Student: The target is an SCP2 domain-containing protein from a Thorarchaeota archaeon: MKRSLRSELDMAGRPQAGKYIEDKSAFVICSGQGIWMSREKVLAHLKEIAKRFDDPKIQKRFVGYNKTLQFVFPDINTSMYLKIGDGKVLAVGEGVVPSELQVTMDSTVFLGIMAKTESPMAAYSAGKLKTKGEVPDLLKLQKLLL

The starting antibody Fv is: VH: EVQLVESGGGLVQPGGSLRLSCAASGFTIRDNIMHWVRQAPGKGLEWVGWILPSDGDTDYADSVKGRFTISADTSKNTAYLQMNSLRAEDTAVYYCAREKFGTTYWGQGTLVTVSS VL: DIQMTQSPSSLSASVGDRVTITCRASQDIYTGLAWYQQKPGKAPKLLIYSASNLQSGVPSRFSGSGSGTDFTLTISSLQPEDFATYYCQQNDSSPYTFGQGTKVEIK

The two are predicted to dock like this:
Amino acid sequence: MKRSLRSELDMAGRPQAGKYIEDKSAFVICSGQGIWMSREKVLAHLKEIAKRFDDPKIQKRFVGYNKTLQFVFPDINTSMYLKIGDGKVLAVGEGVVPSELQVTMDSTVFLGIMAKTESPMAAYSAGKLKTKGEVPDLLKLQKLLL
Amino acid sequence: EVQLVESGGGLVQPGGSLRLSCAASGFTIRDNIMHWVRQAPGKGLEWVGWILPSDGDTDYADSVKGRFTISADTSKNTAYLQMNSLRAEDTAVYYCAREKFGTTYWGQGTLVTVSS
Amino acid sequence: DIQMTQSPSSLSASVGDRVTITCRASQDIYTGLAWYQQKPGKAPKLLIYSASNLQSGVPSRFSGSGSGTDFTLTISSLQPEDFATYYCQQNDSSPYTFGQGTKVEIK
């Protein structure tokens, strides 16, 4: 996101024109409608991750696990979270909350990971995905959820 | 400096038991997934199981489920493979390996021979 | 369990040849695939992780490609030290499984 209004500048046209390669198509994708659709897709996939806890195998592996995973999506200026408690998802929400784990990536990277066209490990190696939290927690989430 | 040293292999009769150890140095097993992989003489690699030492979660190949148990002692930085009800087809070199985010490092293995 | 089918089972090649080994998964494993090299009497050595990422210290003549069910290991110019057995392994879903191996021999 450099369109914070001060990036405000550019181009020929710094402020007026957005990403300008595909002209209309790129503009539509960068519009508020495009951002809203990306936000909805991301939230839908986060809820899909939460539904994995309906599987008794997943529930058993998360017995005694009580942690919040914060997702930060800079490209759509949105944060979301998944609160896990004792084999269940207690909440899926938007906003910044106190959390033990944080992952930061553009929404397009997240969508690629959920569609299984991009590897979380490759994204991490490339600097597209950044993490905060204890290594064992990240390993548990990677191996069991993603 | 990273080392994994397997020990405890040897000759055992069918139906017997054996415990393998995997002593780690140069890294902490708590920050890794620990694997056991075996290779029968002249054959390919067969994954045996893994443990997440931080909470003791494990999984196993069907061929060993119910007979083998993986455990870990983070204070000794050591993973273990308890093998019970051993069969001739369990004869193999047993490797331990550590995995972190897809990358692995392997020990040199310990030979287990199950024979009358 | 996910079956991993490697082909060919063996091949003969000369130094300098381009060698290609394929691995097919019985179901979608996305990019959860590793390639290993093993020489007689030695532990396996990781070459490629996550289908296409080169492990540190592995020569750039090795490369991996593919996603989903079809994967390829390529050695662009075979060297004397590359004569070995190569294994693919899926690590997307437990239980993890290996391919049967491909033996690369001098000819």

Where do they meet?

Tutor: At a mostly helical site, where the target's nonpolar M121, V135, P136, L138 and L139 accompany its positive R61, K116, K140 and K143. Numbering is sequential along each chain. Every structure and binding outcome here is a computed prediction, not a measurement.

Student: Could heavy-chain F101Y with light-chain Y49N cost the binder some grip?

Tutor: Yes, the predicted grip loosens greatly. Heavy-chain F101 originally rests against target M121, L138 and L139, while light-chain Y49 grazes target S125. The variant has no reliable pose. Burying a hydroxyl in that greasy patch may be costly, but either replacement could be responsible.

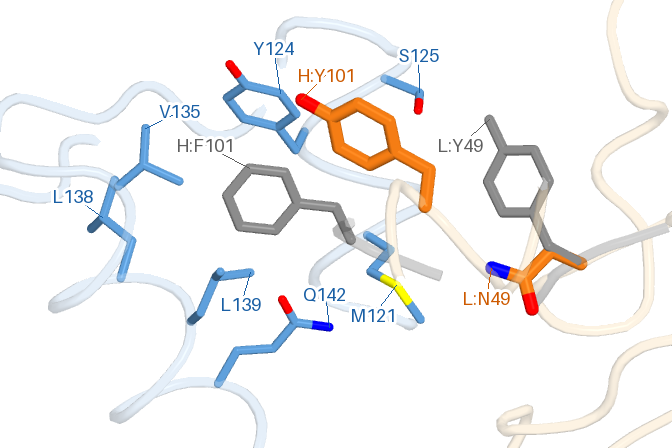
Heavy-chain F101Y and light-chain Y49N overlaid on the earlier pose near target M121, S125 and L139, with old side chains gray, new ones orange and target residues blue. Here and below, any dashes link polar atoms that lie close in one sampled model; only those that persist from model to model count as bonds in the text.

Student: Is light-chain Y30L likely to hurt the interaction?

Tutor: Yes, it is predicted to hurt. Leucine keeps tyrosine's contact with target K116 and adds T117 and S119. Despite further gains elsewhere, heavy-chain E99 loses its salt bridge to target K143. These mixed changes don't clearly explain the decline.

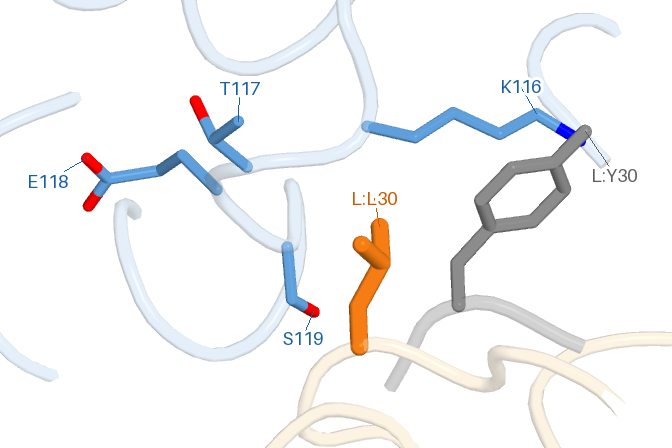
Light-chain Y30L beside target K116, T117 and S119.

Student: How does heavy-chain I33K affect the thermodynamic favourability of binding?

Tutor: Computed favourability drops sharply. Isoleucine lies against target K143, so a lysine here plausibly brings like charges together, though the variant cannot be placed with confidence.

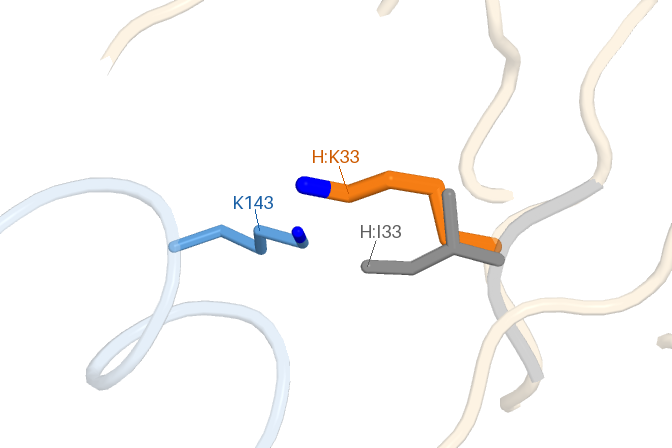
Heavy-chain I33K overlaid on the earlier pose beside target K143.

Student: Does the heavy-chain D31Y variant lose affinity?

Tutor: Yes, much predicted affinity is lost. Aspartate sits against target V135. A bulky ring may not fit there, but no dependable pose shows this.

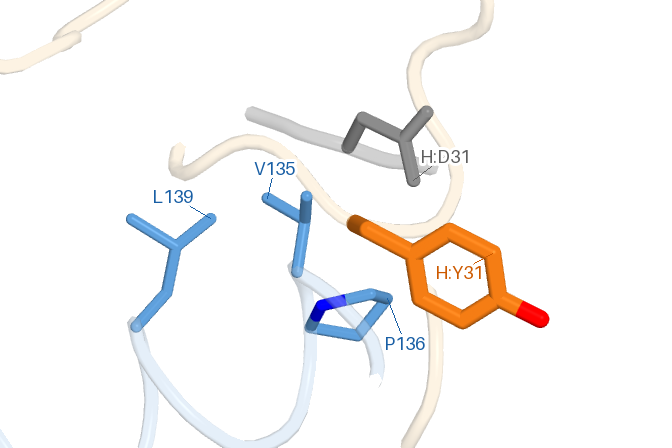
Heavy-chain D31Y overlaid on the earlier pose near target V135 and P136.

Student: What is the impact of heavy-chain R30V, L52R and D57S on binding strength?

Tutor: Predicted strength falls steeply, leaving the pose uncertain. Originally, heavy-chain R30 touches target P136, heavy-chain L52 meets target L139 and K140, and heavy-chain D57 forms a salt bridge with target R61. Adding a base and removing an acid beside these positive residues probably hurts, though neither is tested alone.

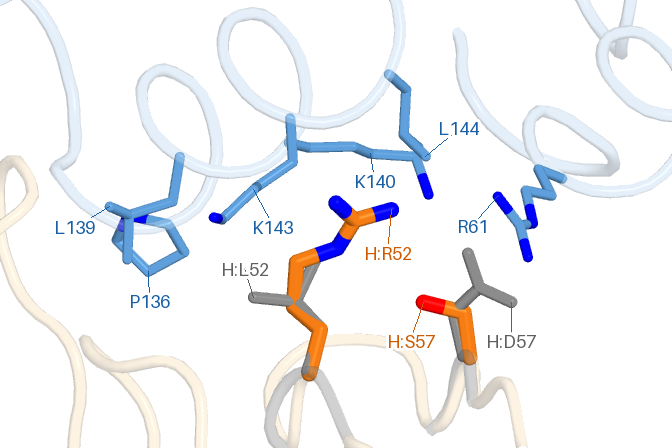
Heavy-chain L52R and D57S overlaid on the earlier pose near target R61, L139 and K140.

Student: Could heavy-chain F101W loosen the grip?

Tutor: Yes, the modelled grip loosens. Tryptophan keeps target L138 and L139 and reaches Q142, but gives up M121, suggesting that the larger ring fits this patch less well.

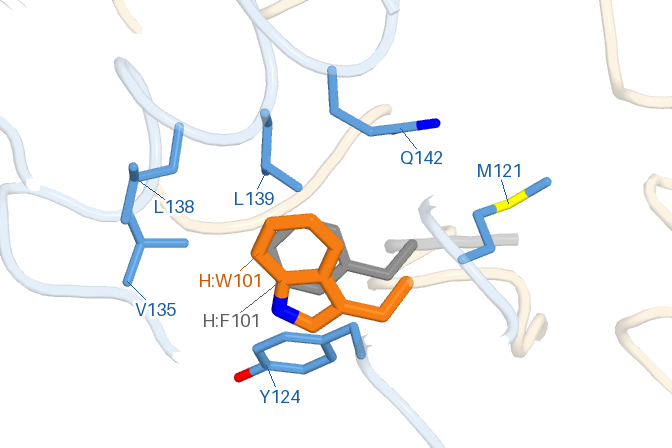
Heavy-chain F101W among target M121, L138, L139 and Q142.

Student: Is heavy-chain K100F likely to hurt the interaction?

Tutor: No, it is predicted to help, and this variant becomes the running best. Lysine only brushes target V135, whereas phenylalanine settles against target Y124 and L139. Light-chain S50 also gains a hydrogen bond to target S119. A ring probably covers this nonpolar surface better than a charged side chain.

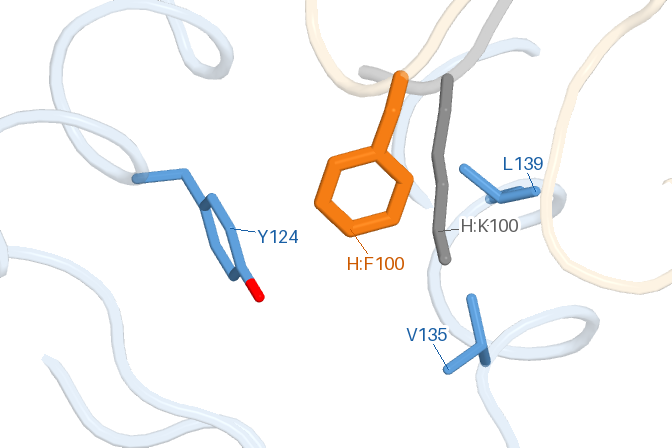
Heavy-chain K100F near target Y124, V135 and L139.

Student: How does binding favourability respond to heavy-chain R30E with F101G?

Tutor: It plunges in the prediction, and no trustworthy pose emerges. In the running best, heavy-chain R30 forms a salt bridge with target E134, and heavy-chain F101 nestles among target P120, M121, Y124, L138, L139 and Q142. Glutamate could repel the target's acid and glycine could leave a cavity, but their effects cannot be separated.

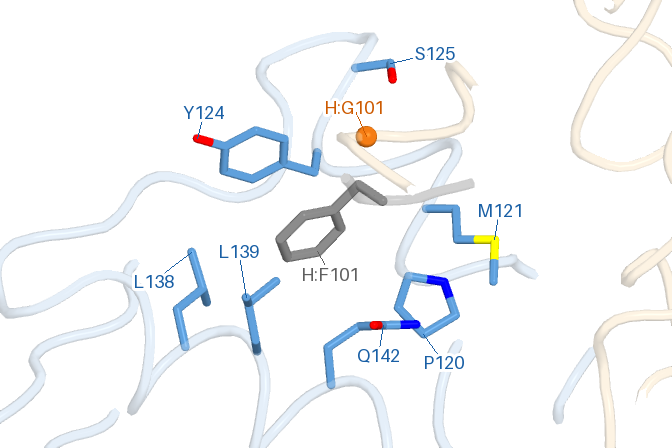
Heavy-chain F101G overlaid on the earlier pose near target M121, Y124 and L138.

Student: Does the variant with heavy-chain D31N and light-chain T31I and G32N lose affinity?

Tutor: No, it gains predicted affinity and becomes the running best. Light-chain I31 lies along target K116, T117, E118 and S119, where threonine only skimmed S119. Light-chain N32 newly grazes target K116, and heavy-chain N31 keeps target V135. Meanwhile, heavy-chain F100 trades target Y124 and L139 for M121. Fuller coverage of the target loop may help, but the credit belongs to the set.

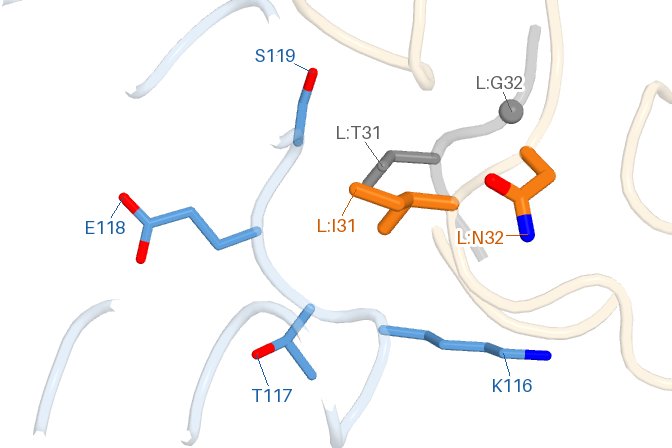
Light-chain T31I and G32N beside target K116 through S119.

Student: What do heavy-chain I33S and W50Y with light-chain N53Q do to binding strength?

Tutor: Predicted strength decreases, and the pose shifts. Heavy-chain S33 loses isoleucine's contact with target K143, and heavy-chain Y50 exchanges packing against target K143 and L144 for a hydrogen bond to R61. Light-chain Q53 makes no lasting contact. Heavy-chain E99 also loses its salt bridge to target K143, so uncovering that lysine may outweigh new polar contacts elsewhere.

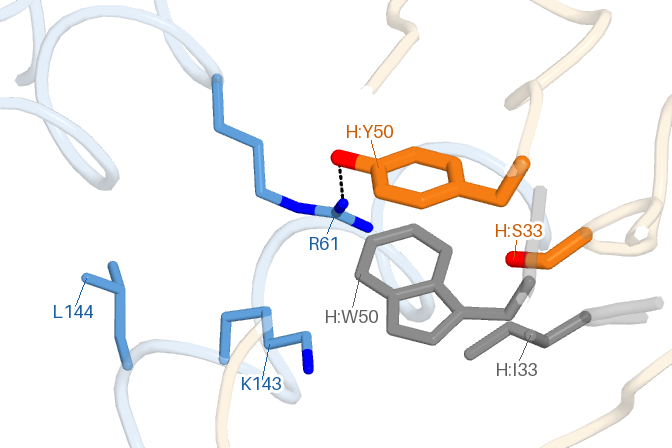
Heavy-chain W50Y and I33S near target R61, K143 and L144.

Student: Could light-chain Y30L, Y49P and N53K cost some grip?

Tutor: Yes, the predicted grip is far looser. Light-chain L30 still meets target K116, but light-chain P49 loses tyrosine's contact with target M121, and light-chain K53 hardly reaches target S125. Proline may also distort the framework, and the leucine replacement already fares poorly alone.

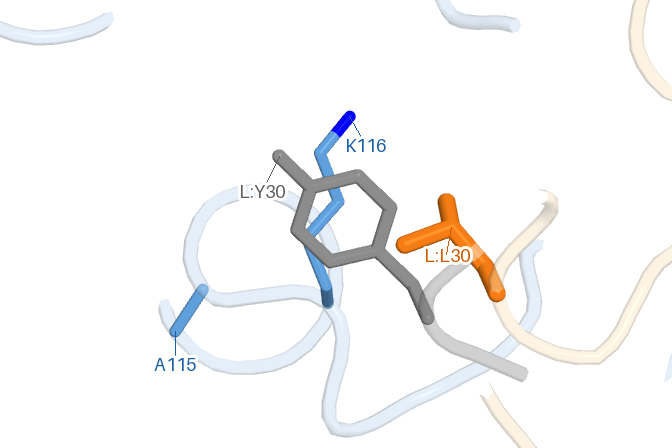
Light-chain Y30L beside target A115 and K116.

Student: Are heavy-chain S54G and D59S with light-chain Y96L likely to hurt?

Tutor: Yes, the modelled interaction suffers badly. The pose shifts, heavy-chain G54 nearly loses target P136, heavy-chain S59 lacks the salt bridge to target R61, and light-chain L96 gives up tyrosine's packing and hydrogen bond with target K143. Which loss matters most is unresolved.

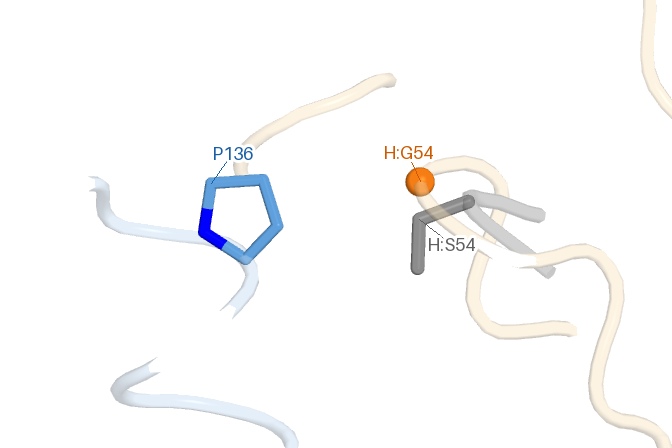
Heavy-chain S54G beside target P136.

Student: How does light-chain Y49D affect binding favourability?

Tutor: Computed favourability goes down. This framework tyrosine covers target M121, whereas aspartate merely brushes target S119. Light-chain Y96 also loses its hydrogen bond to target K143. A short, charged side chain is probably a poor partner for methionine.

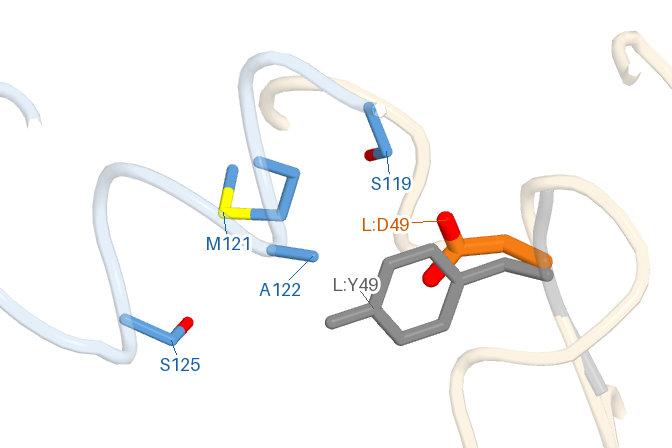
Light-chain Y49D near target S119 and M121.

Student: Does the light-chain N53L variant lose affinity?

Tutor: Yes, predicted affinity falls. Asparagine skims target S119 and A122, while leucine presses against M121 and A122. However, heavy-chain F100 loses target M121, heavy-chain W50 loses target L144, and light-chain I31 loses target T117. The new packing may come at the expense of better contacts.

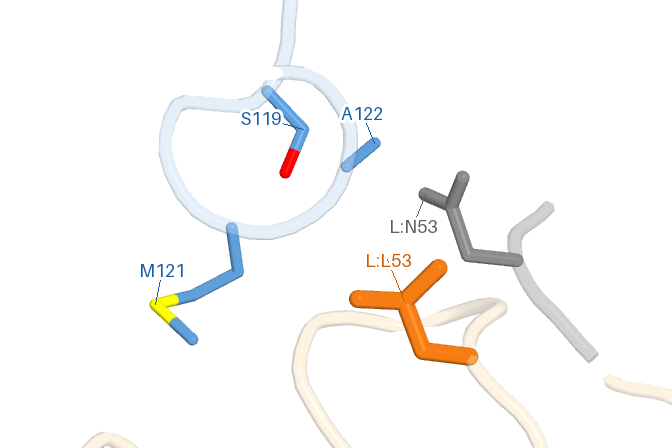
Light-chain N53L near target S119, M121 and A122.

Student: What is the impact of heavy-chain T103I with light-chain Y96L on binding strength?

Tutor: Predicted strength increases, making this the running best. Heavy-chain I103 rests on target M121, which threonine scarcely reached, while light-chain L96 lets go of target K143. Heavy-chain E99 swaps its salt bridge with target K143 for a hydrogen bond to Q142, and heavy-chain F100 gains target V135. Added nonpolar packing plausibly outweighs the losses, though neither replacement is isolated.

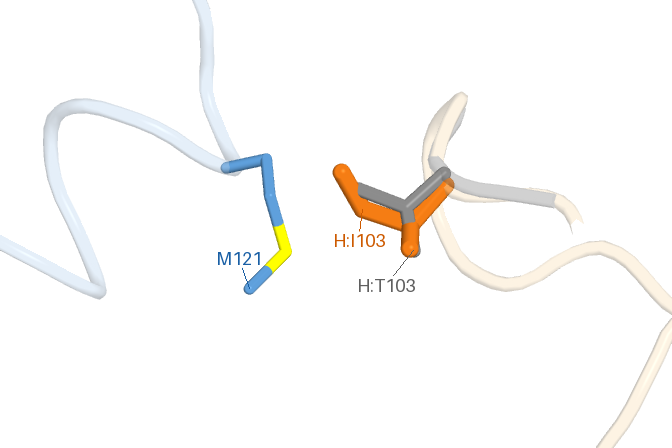
Heavy-chain T103I beside target M121.

Student: Could heavy-chain F101M cost some grip?

Tutor: Yes, the expected grip weakens. Methionine retains target M121 and L138 but loses Q142. A flexible chain probably fills this space less well than a flat ring.

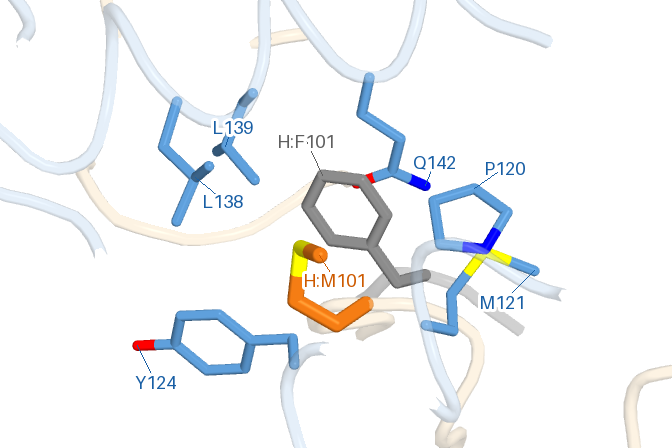
Heavy-chain F101M among target M121, L138 and Q142.

Student: Which design is best overall?

Tutor: The one carrying heavy-chain D31N, K100F and T103I with light-chain T31I, G32N and Y96L. It is predicted to bind far better than the start, with a confidently modelled interface.

Its sequence is: VH: EVQLVESGGGLVQPGGSLRLSCAASGFTIRNNIMHWVRQAPGKGLEWVGWILPSDGDTDYADSVKGRFTISADTSKNTAYLQMNSLRAEDTAVYYCAREFFGITYWGQGTLVTVSS VL: DIQMTQSPSSLSASVGDRVTITCRASQDIYINLAWYQQKPGKAPKLLIYSASNLQSGVPSRFSGSGSGTDFTLTISSLQPEDFATYYCQQNDSSPLTFGQGTKVEIK

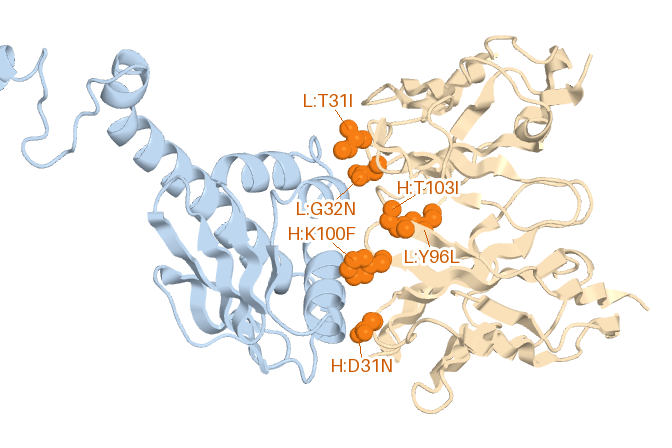
The final complex, with the target pale blue, the binder pale orange and changed side chains as orange spheres.

Student: What does this target want from a binder?

Tutor: The predictions favour nonpolar cover over target M121, V135, L138 and L139. Heavy-chain F101 outperforms tryptophan and methionine there, supported by heavy-chain F100 and light-chain Y49. Light-chain Y30 suits target K116. Heavy-chain I103 on target M121 and light-chain I31 along the neighbouring loop also appear useful, though each arrives with other replacements.

Around that core, the favoured design pairs acidic heavy-chain D55 and D57 with target K140 and R61, and keeps hydrophobic heavy-chain I33, W50 and L52 against the target's lysines. The salt bridge and hydrogen bond to target K143 appear dispensable in this setting.

The predictions discourage positive charge near those lysines, a bulky ring at heavy-chain position 31, and extra packing that displaces existing contacts.